# A nanobody against a YceI-like protein from Chryseobacterium

The starting design is a nanobody (VHH) that lays its CDR2 and CDR3 loops across the strands of a lipid/polyisoprenoid-binding YceI-like domain-containing protein from Chryseobacterium.

Target sequence: MKIDKIKDSLAEKISNDYGTWHTVLNNTQSKNYVCNHWKVEINPRDIEIDIPNGTFSANDGFFSSNVKLGSSSDEKDIFYNKAFTAKGKFEFETKFDNASSLKIGEIDIEIEIDIF

Starting nanobody: QVQLVESGGGLVQAGGSLRLSCAASGRTFSKLVMGWFRQAPGKERDIVAAIGRLGSVTYYADSVKGRFTISRDNAKNTVYLQMNSLKPEDTAVYYCNAQPAGGFFTPEGGSWGQGTQVTVSS

Here is the predicted structure of the unmutated complex.
């Protein structure tokens, strides 16, 4: 089944869309937390896709960060983690019927996370 | 609920190594953030390390960075702590902890094992 390769590519692109993630983090209203190092994990098997419409949904993504409390530099980091959803649209650069050569082009992602 | 059983503790000389294991029972292991805490006599229980649900995101206390490695095997429902270059100040009871993803990973939450003693002699 070549659908798994498409899901692998989407998981990678969602996790590595650093611009989107920086926007999400910058829009947080919390003044008390500094997010120095963060990562995103998505199990590709949790991604649903609709190839005719070019849409996707990742409903059980996992955001993690080492977070410092407040403005004090002598506080310990705390491991923070939160589930998130990501959904949006994608386009192929190649044919659908060969997932081993199939390349996802541009994607449009919306992240929902109740961070902090 | 999940039940957690630690193993692998013992007595070791400074500079030595130990590997702790935490076996989990229950059907939600792959949905849980896992971690290790430790408590030395007269001290509060402190986080040592934590690992995300898929095993690729980790957290370490500053005192153990570079010496300890946390890992997990979701097929075996087990989390591990490889402890290298052990120091006497690592002497403590080590506890495994499991929590759903949902905020800060702290000692007030989750399910606990019974603990395993690690003693590092000078």
């Amino acid at each position: 089944m070549k659908i798994d390769k498409i899901k692998d590519s989407l998981a990678e692109k969602i996790s590595n869309d650093y611009g989107t993630w920086h926007t999400v983090l910058n829009n947080t209203q919390s003044k008390n937390y500094v997010c120095n190092h963060w990562k995103v994990e998505i199990n590709p098997r949790d991604i649903e896709i609709d190839i005719p419409n070019g849409t996707f949904s990742a409903n059980d993504g996992f955001f993690s960060s080492n977070v410092k409390l407040g403005s004090s530099s002598d506080e310990k980091d705390i491991f923070y983690n939160k589930a998130f959803t990501a959904k949006g649209k994608f386009e192929f650069e190649t044919k659908f019927d060969n997932a081993s050569s199939l390349k996802i082009g541009e994607i449009d992602i919306e992240i929902e996370i109740d961070i902090f | 609920q999940v039940q957690l059983v630690e193993s692998g503790g013992g007595l070791v000389q400074a500079g030595g190594s130990l590997r702790l294991s935490c076996a989990a029972s229950g059907r939600t292991f792959s949905k849980l953030v896992m971690g290790w805490f430790r408590q030395a006599p007269g001290k509060e229980r402190d986080i040592v390390a934590a690992i995300g649900r898929l095993g690729s995101v980790t957290y370490y206390a500053d005192s153990v960075k570079g010496r300890f490695t946390i890992s997990r095997d979701n097929a075996k429902n087990t989390v591990y702590l490889q402890m290298n270059s052990l120091k006497p100040e690592d002497t403590a009871v080590y506890y495994c902890n499991a929590q759903p993803a949902g905020g800060f990973f702290t000692p007030e939450g989750g399910s606990w094992g019974q603990g395993t003693q690690v003693t590092v002699s000078s």

Numbering runs sequentially along each chain and follows no antibody scheme. CDR2 hydrogen-bonds to target E41, while binder K31 and R53 form salt bridges with target D60. CDR3 pairs its backbone with target F79 and N81, and binder F104 rests among target Y33, V67, I78, Y80 and F116.

All structures and outcomes here are model predictions, untested by experiment. Each mutant is built on and compared with the template, the best design so far. Substitutions are always in the binder.

## CDR2 and CDR3 along the strands

Problem. Should R to L at position 53 be considered a predicted downgrade?

Solution. No, it is essentially a lateral move, and the template stays. Leucine gives up arginine's salt bridge and hydrogen bond to target D60, but still leans on target F62, and new backbone bonds reach target E41. The charge pair appears dispensable here.

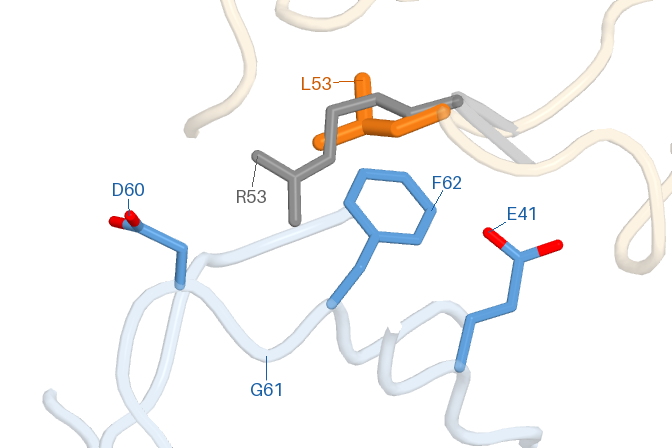
R to L at position 53 near target E41, D60 and F62, with the old side chain gray, the new one orange and target residues blue. Here and below, any dashes link polar atoms that lie close in one sampled model; a bond that most other predictions lack is treated as absent in the text.

Problem. Is predicted binding gained or reduced with F to M at position 105?

Solution. Reduced, so the template stays. This CDR3 methionine keeps both the backbone bond and the side-chain contact with target F79. Elsewhere, binder D46 gains a salt bridge to target K76, but binder K31 loses its own, and binder D62 nears the like-charged target D77. These shifts may explain the cost.

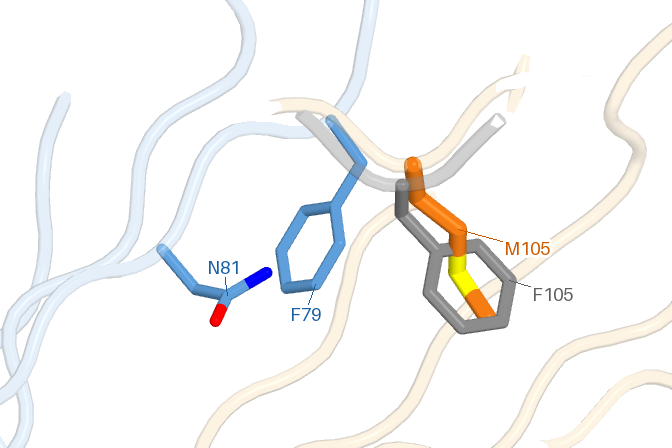
F to M at position 105, with target F79 and N81.

Problem. Is a mutant with Y to W at position 59 and F to M at position 105 worth synthesizing for tighter binding?

Solution. Yes, it is predicted to bind better and becomes the template. Tryptophan keeps tyrosine's contacts with target N66 and F79 while letting go of target D77, and binder E44 and D46 pair with target K76. Since methionine alone does worse, the gain points to tryptophan, whose broader ring may cover the strands better.

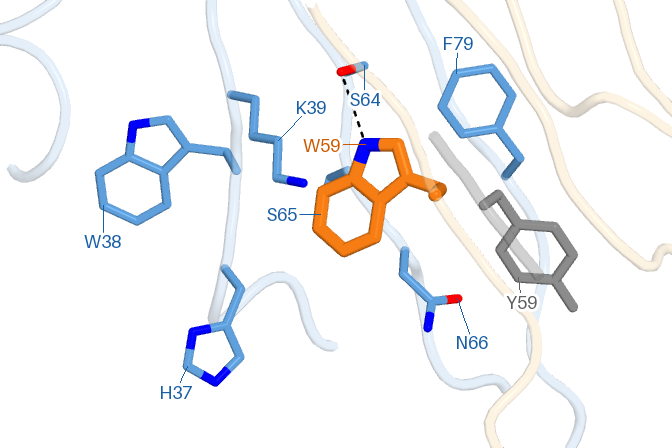
Y to W at position 59, with target H37, W38, K39, S64, S65, N66 and F79.

Problem. Evaluate R to A at position 53 with G to V at position 103: better binder, worse binder, or equivalent?

Solution. Much worse by prediction, leaving the template unchanged. The model cannot place this mutant reliably. Alanine is too short for arginine's contacts with target D60 and F62, and valine may crowd the spot where glycine bonds to target N81. Either could be responsible.

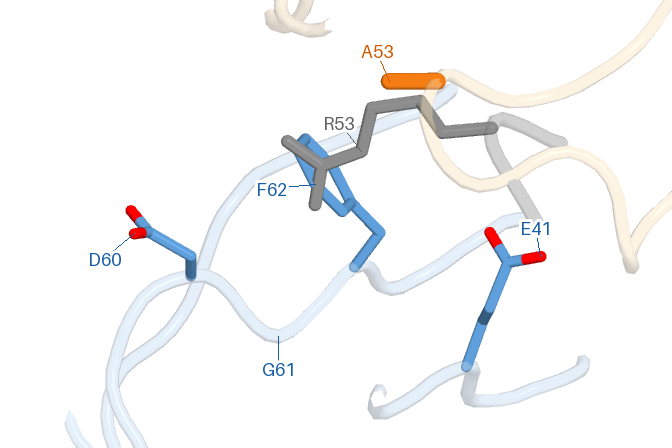
R to A at position 53, with target E41, D60 and F62.

Problem. Are S to R at position 56 and G to T at position 103 together a predicted downgrade?

Solution. Yes, and neither is kept. Arginine loses serine's side-chain hydrogen bond to target E41 and forms no salt bridge in exchange. Threonine retains the backbone pairing with target N81 but loses glycine's additional bond to it. Both losses could matter.

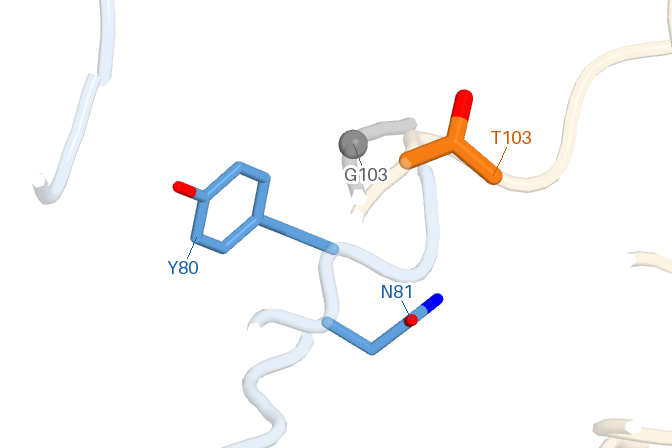
G to T at position 103, with target Y80 and N81.

## Around target F79 and E41

Problem. Does A to P at position 50 raise or lower predicted affinity?

Solution. It raises it, and this mutant becomes the template. Proline touches target F79 as alanine does, and binder I47 now joins it while binder V33 withdraws. A rigid, nonpolar ring at the base of CDR2 plausibly suits this aromatic neighbor.

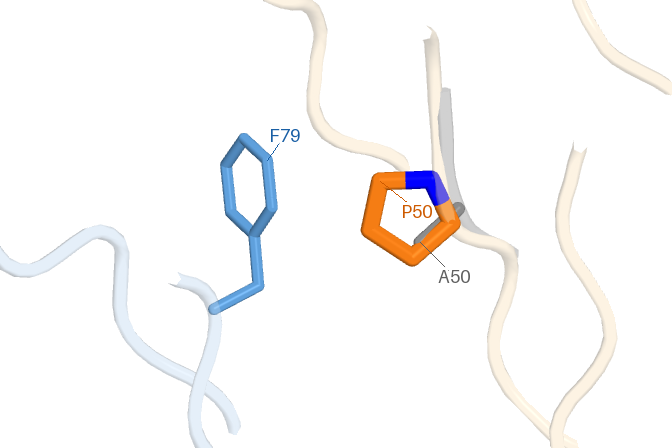
A to P at position 50, with target F79.

Problem. For tighter binding, is it worth making S to N at position 56 with F to D at position 104?

Solution. No, binding is predicted to worsen, so the template stands. Asparagine loses the side-chain bond to target E41. Aspartate gains a salt bridge with target K82 and a hydrogen bond to target N81, but abandons target Y33, I78 and F116. Polar contacts may be poor payment for that hydrophobic cluster, though the substitutions are not separated.

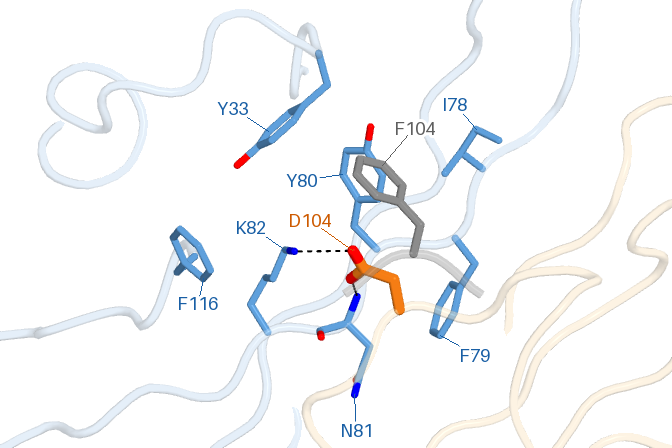
F to D at position 104, with target Y33, I78, Y80, N81, K82 and F116.

Problem. Evaluate G to L at position 52 with P to D at position 107: better, worse, or equivalent?

Solution. A better binder in the model, and both substitutions enter the template. Glycine only grazes target E41 and F62, whereas leucine fills the space against target E41, S64 and N81. Position 107 makes no lasting contact either way. Leucine is the likelier cause, but it is not tested alone.

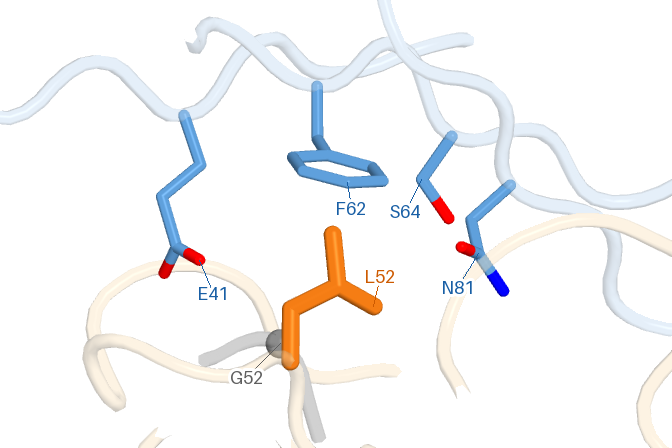
G to L at position 52, with target E41, F62, S64 and N81.

Problem. Should V to L at position 33 with L to S at position 54 count as a predicted downgrade?

Solution. Yes, a large one, and the template holds. No dependable docking emerges. In the template, binder V33 in CDR1 only brushes target N81, while binder L54 lies against target E41 and N43. Serine would shrink that contact, although added bulk at position 33 could also interfere.

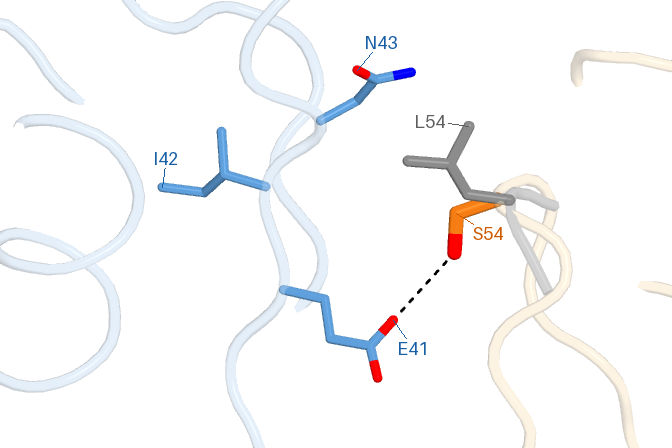
L to S at position 54, with target E41, I42 and N43.

Problem. Is modelled binding gained or reduced with T to I at position 58 and F to A at position 104?

Solution. Sharply reduced, so both are dropped. Isoleucine touches target K39, S64, S65 and F79, but threonine's backbone bond to target K39 disappears. Alanine reaches only target Y80. Like aspartate, it vacates the hydrophobic cluster, a plausible but unisolated cause.

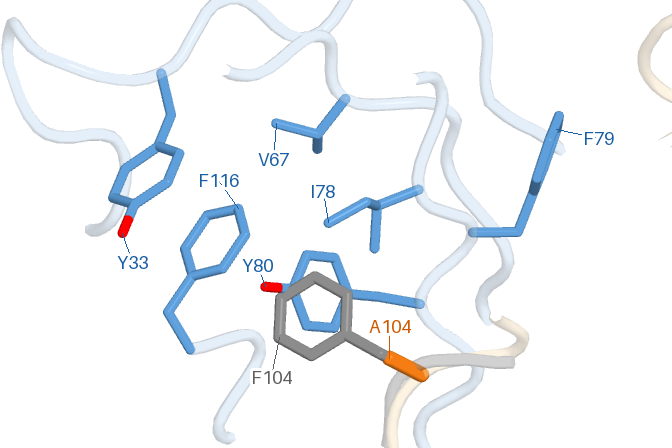
F to A at position 104, with target Y33, I78, Y80 and F116.

## The CDR2 tip and the CDR3 backbone

Problem. Is L to K at position 54 worth synthesizing if the goal is tighter binding?

Solution. No, it is predicted to bind far worse, and the template remains. Lysine might seem a match for target E41, yet the mutant finds no convincing position. Leucine's compact, nonpolar contact with target E41 and N43 seems more useful than a complementary charge.

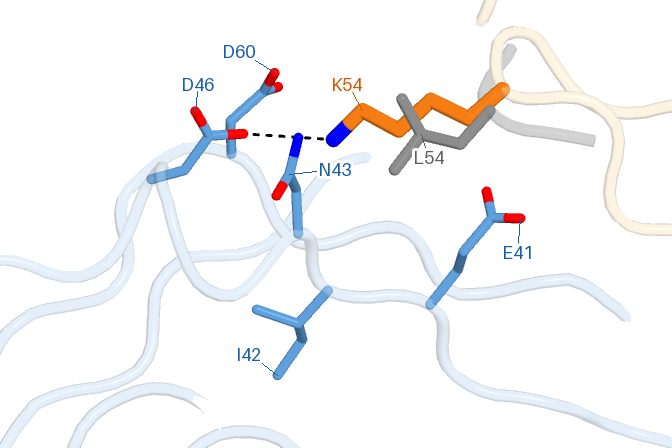
L to K at position 54, with target E41, N43, D46 and D60.

Problem. Evaluate G to Q at position 102: better, worse, or equivalent?

Solution. Equivalent by prediction, so the template keeps glycine. Glutamine loses the backbone bond to target N81, but touches target F62, K82 and A83 and hydrogen-bonds to the backbone of the last. The exchange appears to break even.

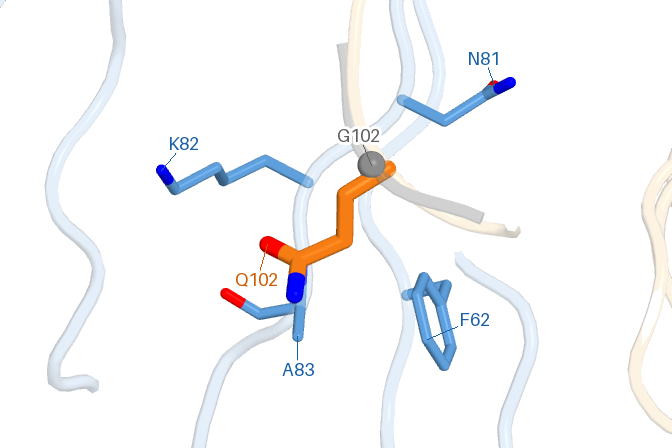
G to Q at position 102, with target F62, N81, K82 and A83.

Problem. Is R to H at position 53 with G to Y at position 103 a predicted step down from the template?

Solution. Yes, a steep one, and neither carries forward. Histidine stays against target F62 but loses the salt bridge to target D60. Tyrosine loses the backbone-to-backbone bond with target N81. Because leucine at position 53 sheds that salt bridge harmlessly, suspicion leans toward position 103.

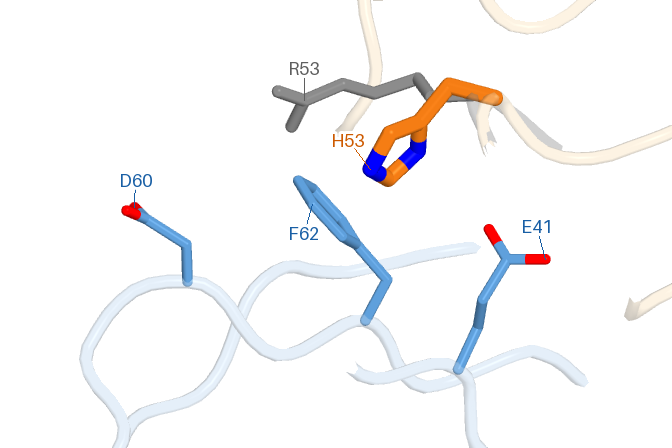
R to H at position 53, with target E41, D60 and F62.

Problem. Is predicted binding gained or reduced with L to N at position 54?

Solution. Greatly reduced; the template is retained. The model settles on no trustworthy arrangement. Asparagine is close to leucine in size but polar, which suggests, alongside serine and lysine, that the surface at target E41 and N43 prefers a hydrophobic partner.

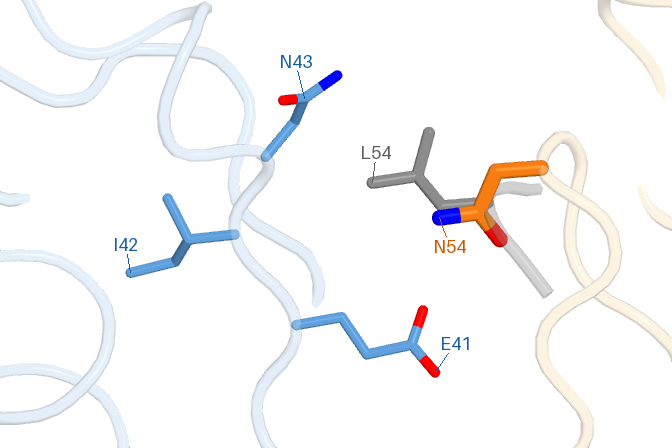
L to N at position 54, with target E41, I42 and N43.

Problem. Does G to L at position 102 merit synthesis for tighter binding?

Solution. No, weaker binding is expected, and glycine stays. Like glutamine, leucine reaches target F62, K82 and A83 and loses the bond to target N81. It cannot offer a replacement hydrogen bond, which may explain the difference.

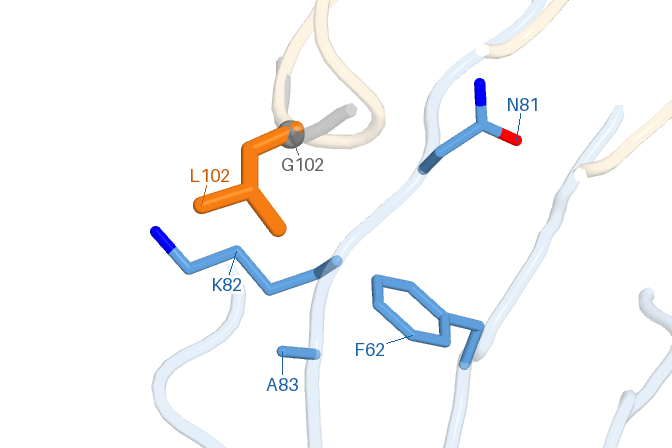
G to L at position 102, with target F62, N81, K82 and A83.

Problem. Evaluate M to F at position 105: better, worse, or equivalent?

Solution. Equivalent in the model, so methionine remains. Phenylalanine keeps the backbone bond to target F79 but loses methionine's side-chain contacts with target F79, Y80 and N81, while binder G103 gains a bond to target N81. Phenylalanine's advantage in the starting design is absent here, suggesting that the preference depends on context.

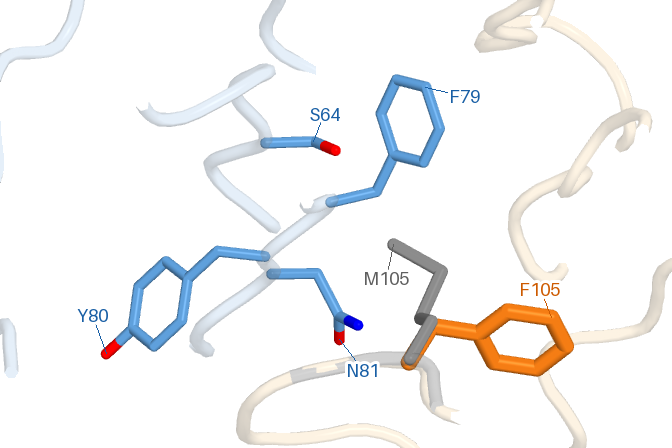
M to F at position 105, with target S64, F79, Y80 and N81.

## What this target wants

The best design carries A to P at position 50, G to L at 52, Y to W at 59, F to M at 105 and P to D at 107. It is predicted to bind far better than the start, with a confidently modelled interface.

Final nanobody: QVQLVESGGGLVQAGGSLRLSCAASGRTFSKLVMGWFRQAPGKERDIVAPILRLGSVTWYADSVKGRFTISRDNAKNTVYLQMNSLKPEDTAVYYCNAQPAGGFMTDEGGSWGQGTQVTVSS

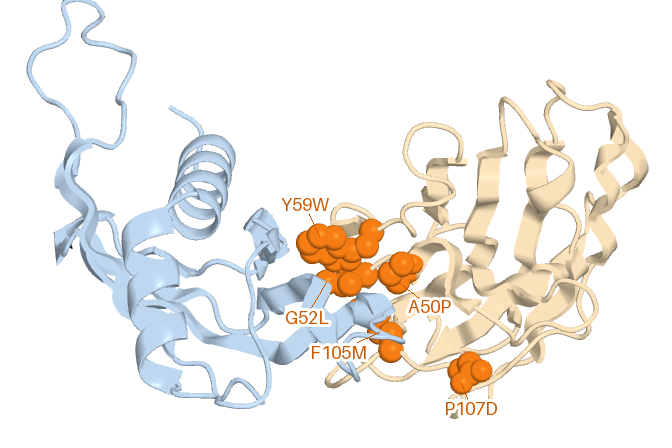
The whole final complex, target pale blue and binder pale orange, with side chains that differ from the start as orange spheres.

In CDR2, the predictions favor nonpolar bulk around a backbone bonded to target E41 and K39. Binder P50 meets target F79, binder L52 fills space beside target S64, and binder W59 spreads across target H37 to K39 and S64 to N66. Binder L54 has the clearest support, since polar or charged replacements all fare badly. Binder S56 supplies a small hydrogen-bonding side chain for target E41, while position 53 accepts arginine or leucine against target F62.

In CDR3, they favor intact backbone pairing with target F79 and N81, glycine at 103 and an aromatic ring at 104, although the evidence for these two residues comes from paired substitutions. Position 102 takes glycine or glutamine, and 105 methionine or phenylalanine. The predictions argue against leucine at 102, added bulk at 103, and trading hydrophobic contact for charge at 54 or 104.